# Side-chain recognition between a helical minibinder and frataxin

The target is frataxin from Hexamita inflata: MNSHVCKCEPFTAIADKCLEEVTKYIDKKLPDAETKESHGVFAFKTDAGEFVLNRQVPEKQMWLSSPVSGPSHFDYVQNRFYEKNKKIGLSELLEKEIDQILKQ

The starting design is a 69-residue minibinder: GLEEEARRLIREGEDLMRRAEEAGQSYESAIFAFMLLDNLQGYIEEGIPLTASQVEDARRALREAIAAQ

The two are predicted to dock like this:
Amino acid sequence: MNSHVCKCEPFTAIADKCLEEVTKYIDKKLPDAETKESHGVFAFKTDAGEFVLNRQVPEKQMWLSSPVSGPSHFDYVQNRFYEKNKKIGLSELLEKEIDQILKQ
Amino acid sequence: GLEEEARRLIREGEDLMRRAEEAGQSYESAIFAFMLLDNLQGYIEEGIPLTASQVEDARRALREAIAAQ
């Protein structure tokens, strides 16, 4: 069994990587969308309204305000952000809703 | 200092939300600013030092949200 003495990335590093991945995904899928980014908050505008993704350091969660599905709070479990009440991962939810918006 | 200004910005955000609710207006366009303000409040409550850029970005976002009313 291989383990390090200091073995886990802090939540902030994990959340910032998540924000980077979401930013790249949105830039690819919605290259003309107006976006804003500051201190752990990323927002982008769609025809359905504005999405806002926020890291919540005290709760160790990612928080999403979606014009499609409303607020979601994702815990980091099993190497992904997951919303247990909606039973959906952050990436999966965004892909689904962006695909819906692009069909309209 | 930074904490005093952050507390003023947080109060201004609360006032913006209250006014929008009283007018029956959505404040969806201000959610970005509100999340930045919520971060300021969380840092203050946890005793985490604020930075000038964090407070300045929240101020700018709040002003943009107010202007959009």

The site lies on frataxin's β-strands and neighbouring loops. The binder's second helix covers target Val41, Ala43 and Val52 and reaches the polar Asn54 and Gln56, while its third helix meets target Ser38 and His39. All structures and binding outcomes here are computer predictions, not measurements. Each trial modifies the best design so far, called the template.

## Trial 1

D38L, E46F and S53E together are predicted to diminish binding. In the template, binder Asp38 hydrogen-bonds to target Gln56, Glu46 rests against target Pro58, and Ser53 hydrogen-bonds to target His39. Leucine cannot form the Gln56 bond, which may contribute, but the variant has no reliable pose to inspect.

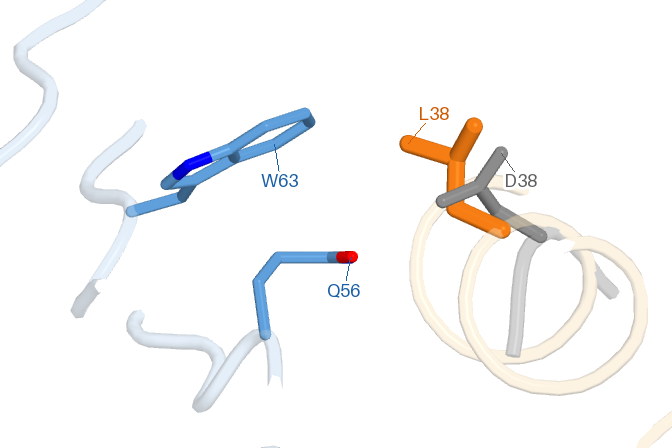
D38L near target Gln56 and Trp63, with the old side chain gray, the new one orange and target residues blue. These views use one predicted model apiece and draw its polar contacts as dashes; the text goes by what most predictions agree on, which may be fewer bonds.

## Trial 2

With I31Y and N39S, the design is a poorer predicted binder. Both sit on the second helix, where Ile31 contacts target Val52 and Asn39 hydrogen-bonds to target Asn54. Tyrosine may be too bulky, or serine too short; the new placement is uncertain.

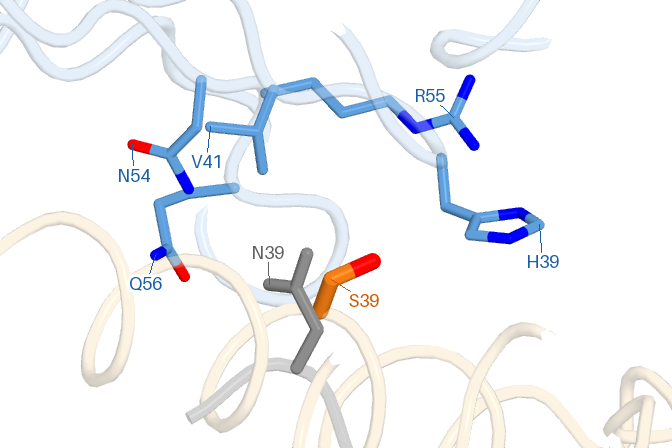
N39S beside target His39, Asn54 and Gln56.

## Trial 3

The combination L36R, S53K and Q54S is less likely to bind, by the model. Binder Leu36 normally covers target Ser38 and Val41, while Ser53 and Gln54 engage target His39. No dependable pose emerges, though a charged arginine plausibly suits the valine less well than leucine does.

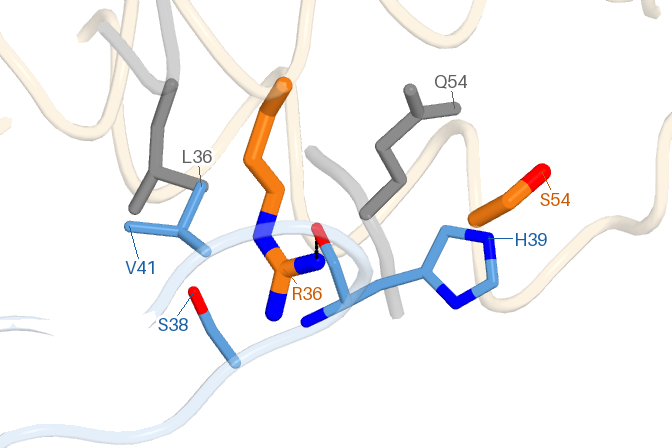
L36R and Q54S with target Ser38, His39 and Val41.

## Trial 4

M35H with N39T lowers predicted binding. Binder Met35 lies across target Val41, Val52 and Asn54, next to Asn39's hydrogen bond. A polar ring may fit those valines poorly, although the complex is too uncertain to confirm this.

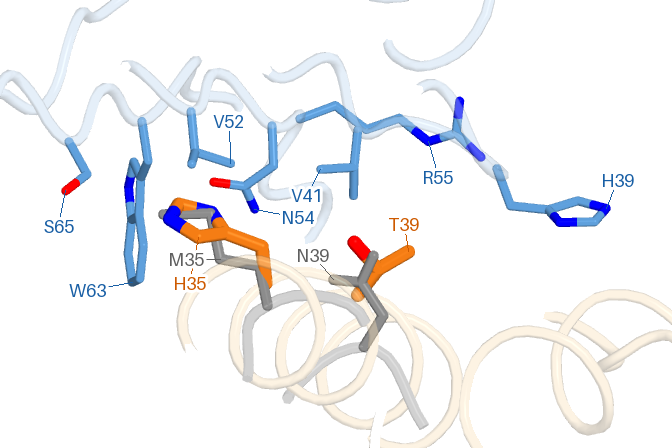
M35H and N39T near target Val41, Val52 and Asn54.

## Trial 5

S29H, N39Q and Q54L yield a poorer predicted binder. Loop residue Ser29 only grazes target Glu50, whereas the other replacements alter the partners of target Asn54 and His39. Glutamine retains Asn39's amide on a longer arm, but without a credible pose its effect is unknown.

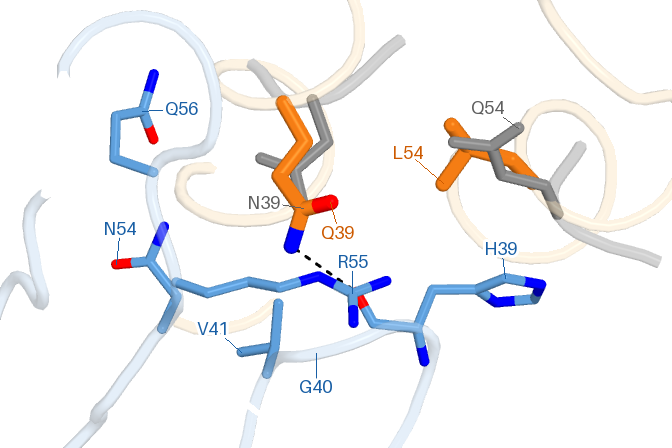
N39Q and Q54L near target His39 and Asn54.

## Trial 6

G13A, F32R and D38N make binding less likely, by the model, and leave the docking unresolved. Binder Gly13 has no stable target contact, and Asp38 bonds to target Gln56. Phe32 spreads over target Lys36, Glu37, Val41 and Ala43, so exchanging its ring for a positive charge near the lysine is a plausible liability.

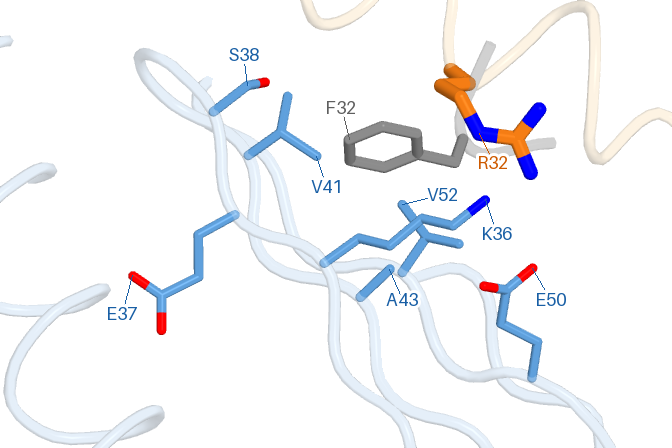
F32R among target Lys36, Glu37, Val41 and Ala43.

## Trial 7

A20M and Q25R are predicted to diminish binding. Neither Ala20, in the binder's first helix, nor Gln25, in the following loop, steadily touches the target. Contacts do not explain the decline, and the variant cannot be placed confidently.

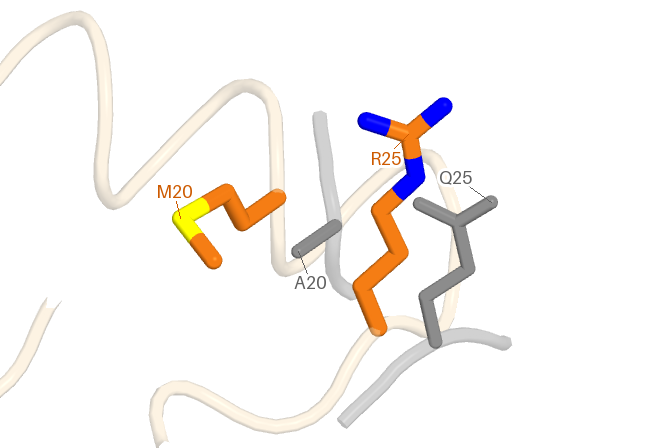
A20M and Q25R, with no target residue close enough to draw.

## Trial 8

Pairing E28N with N39Y gives a poorer predicted binder. Loop residue Glu28 skims target Gly49, Glu50 and Pro67, while tyrosine puts a large ring where Asn39 bonded to target Asn54. With no trustworthy pose, the cause remains open. Nothing from the trials so far is retained.

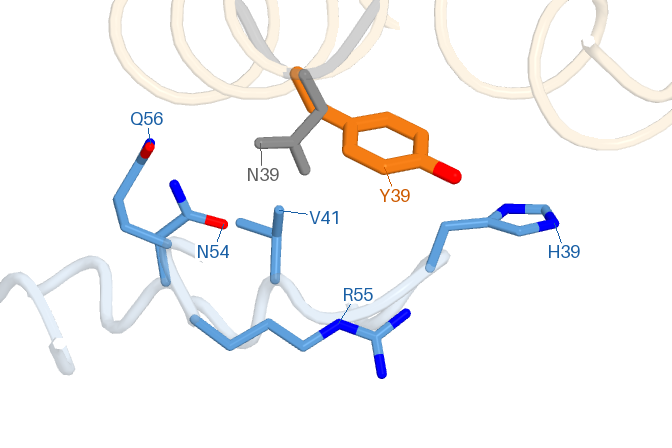
N39Y laid onto the template's pose, near target His39, Asn54 and Gln56.

## Trial 9

E28N, I31M and D38S are predicted to boost binding greatly, and the variant becomes the template. Binder Asn28 hydrogen-bonds to the backbone of target Glu50, replacing a glancing contact and removing a negative charge near that glutamate. Flexible Met31 keeps target Val52 and also reaches Ser65, while binder Ser38 preserves the bond to target Gln56. Credit cannot be divided, and trial 8 shows that E28N does not guarantee a gain.

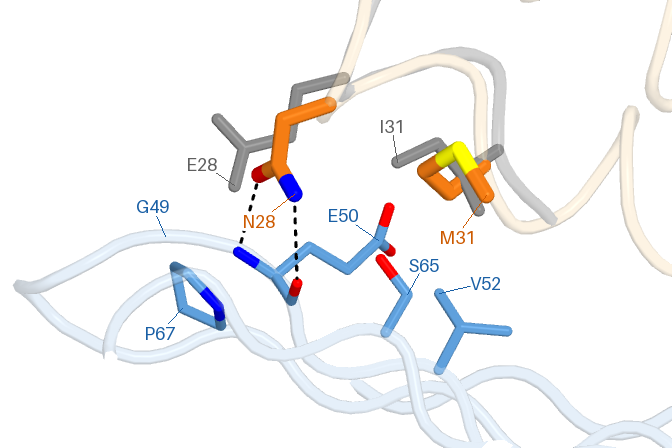
E28N and I31M against target Glu50, Val52 and Ser65.

## Trial 10

With S29K and Q54M, the design is far less likely to bind, by the model. Binder Ser29 lightly touches target Glu50, and Gln54 lies against target His39. Lysine might be expected to attract the glutamate, but no convincing pose forms. Losing a polar neighbour of the histidine may matter.

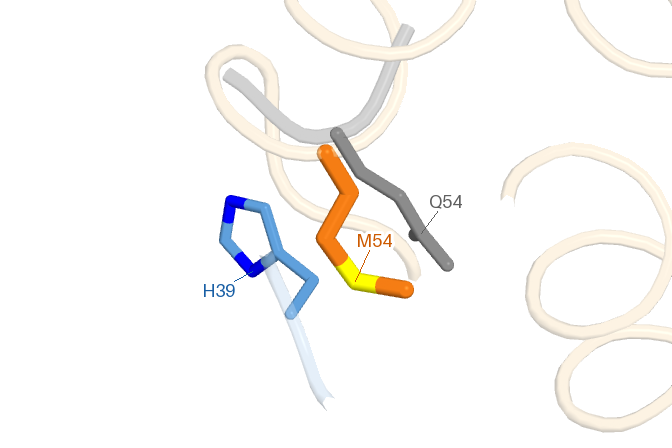
Q54M beside target His39.

## Trial 11

N28Q and N39H produce a much poorer predicted binder. In the template, Asn28 bonds to the backbone of target Glu50, and Asn39 to target Asn54 and the His39 backbone. Both new side chains can donate hydrogen bonds, so the loss of a reliable pose may reflect their different reach and shape.

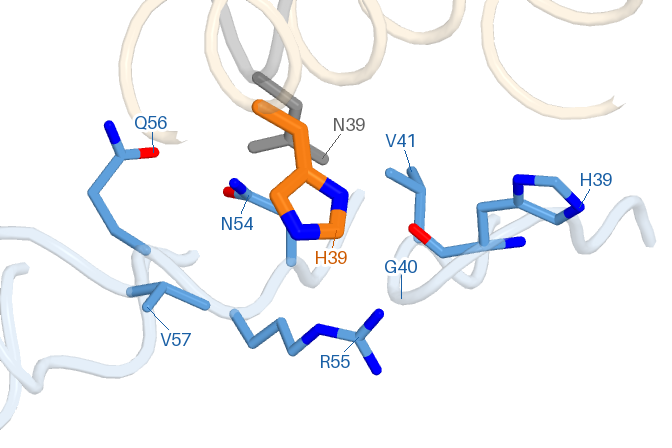
N39H near target His39, Asn54 and Gln56.

## Trial 12

M17E, Q25R and Y27P make the design more likely to bind, by the model, and all are carried forward. These first-helix and loop positions lack steady target contacts before and after. Proline might stiffen the loop leading to Asn28, but the contacts offer no explanation. Q25R also appeared in trial 7, so its own effect is unclear.

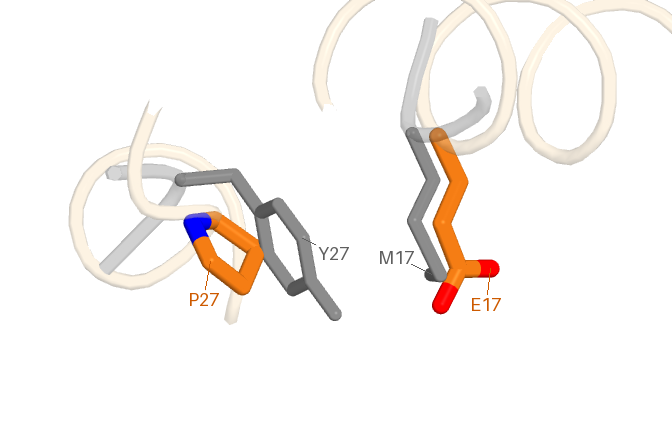
M17E and Y27P, with no target residue near enough to show.

## Trial 13

A20L with M35V gives a better predicted binder and a new template. Binder Leu20, like the alanine before it, stays off the interface. Val35 keeps methionine's contacts with target Val41, Val52 and Asn54 but gives up Trp63, and binder Asn39 loses its bond to Asn54. A compact hydrophobic group may sit better on the valines, or Leu20 may support the binder's fold.

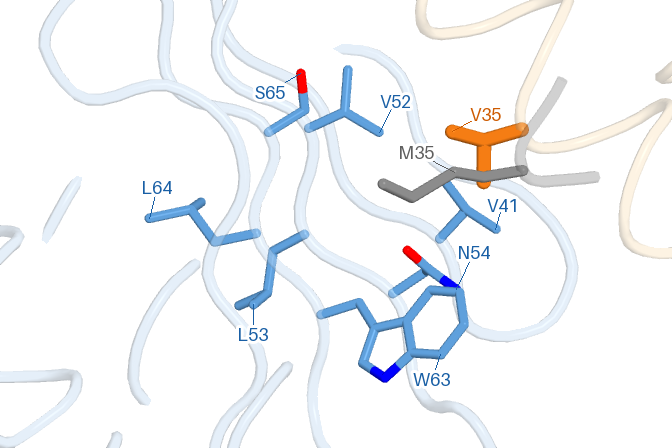
M35V over target Val41, Val52, Asn54 and Trp63.

## Trial 14

F32Y and the reversion V35M are predicted to diminish binding, so the template stands. Binder Tyr32 keeps target Lys36, Val41 and Ala43 but loses Glu37, and Met35 covers the same residues as valine. Binder Met31 regains contact with target Ser65, and Asn39 its bond to Asn54. These additions evidently do not outweigh a possible cost from the hydroxyl or the longer methionine.

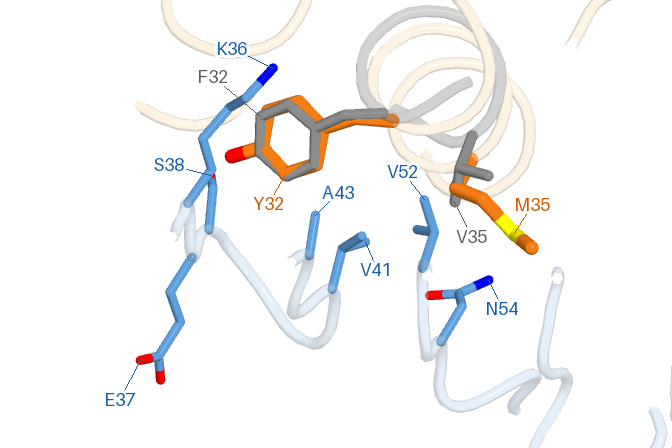
F32Y and V35M with target Lys36, Glu37, Val41 and Val52.

## Trial 15

The set M31A, F32Y and D57E is far less likely to bind, by the model. Binder Ala31 scarcely reaches target Val52. Tyr32 again loses target Glu37, though it gains a backbone hydrogen bond with Glu50. The longer Glu57 still touches target Ser38 but drops aspartate's bonds to Ser38 and His39, and binder Leu36 also leaves that serine. A new salt bridge between binder Glu64 and target Lys36 apparently cannot compensate.

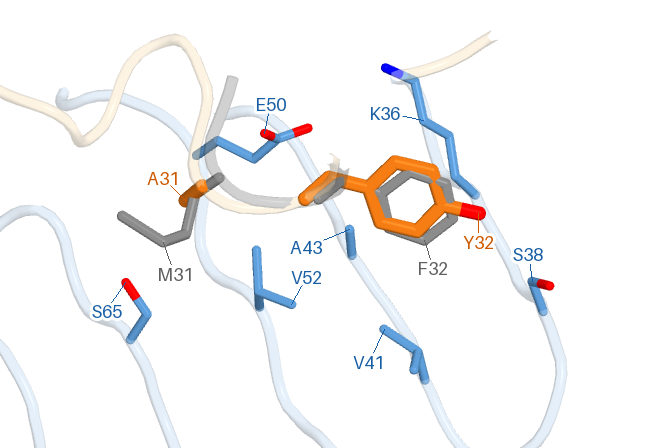
F32Y and M31A near target Lys36, Val41, Glu50 and Val52.

## Trial 16

N28M and L36F are predicted to diminish binding sharply. Methionine cannot reproduce Asn28's hydrogen bond to the target Glu50 backbone, and phenylalanine may crowd target Ser38 and Val41, where Leu36 fits. Both explanations are tentative because the variant's placement is uncertain.

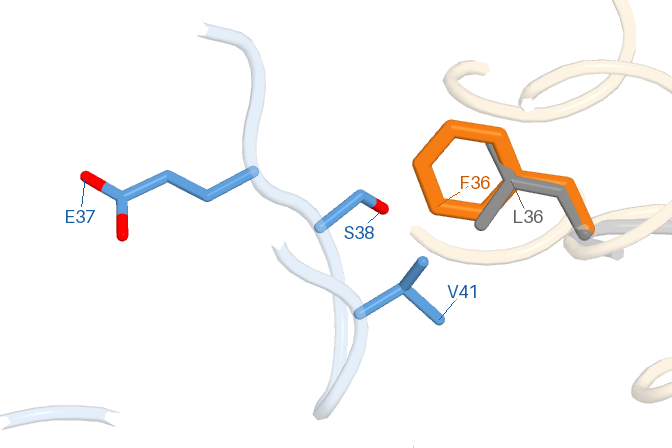
L36F laid onto the template's pose, beside target Glu37, Ser38 and Val41.

## The resulting design

The best design comes from trial 13 and carries M17E, A20L, Q25R, Y27P, E28N, I31M, M35V and D38S. It has a confidently modelled interface and is a far better predicted binder than the start.

Its sequence is: GLEEEARRLIREGEDLERRLEEAGRSPNSAMFAFVLLSNLQGYIEEGIPLTASQVEDARRALREAIAAQ

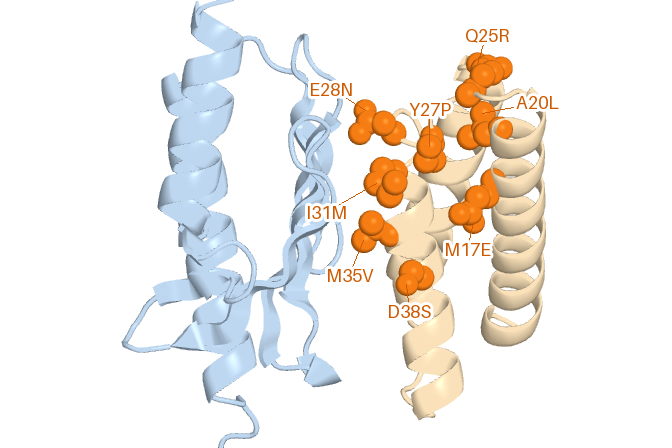
The final complex, with the target pale blue, the binder pale orange and side chains that differ from the start as orange spheres.

## What the target asks of a binder

The predictions favor a hydrophobic centre on the binder's second helix: Met31 on target Val52, Phe32 across Lys36, Glu37, Val41 and Ala43, compact Val35 on Val41, Val52 and Asn54, and Leu36 on Ser38 and Val41. They favor polar groups of suitable length at the edges: Asn28 for the target Glu50 backbone, Asp57 for target Ser38 and His39, and Ser53 and Gln54 around that histidine. Binder Asn39 has no steady contact in the final interface, yet every variant replacing it fares worse.

Because replacements always come in groups, the cautions are provisional. The predictions disfavor arginine, histidine or tyrosine in the hydrophobic centre, alanine at binder position 31, phenylalanine at 36, and side chains longer than Asn28 or Asp57.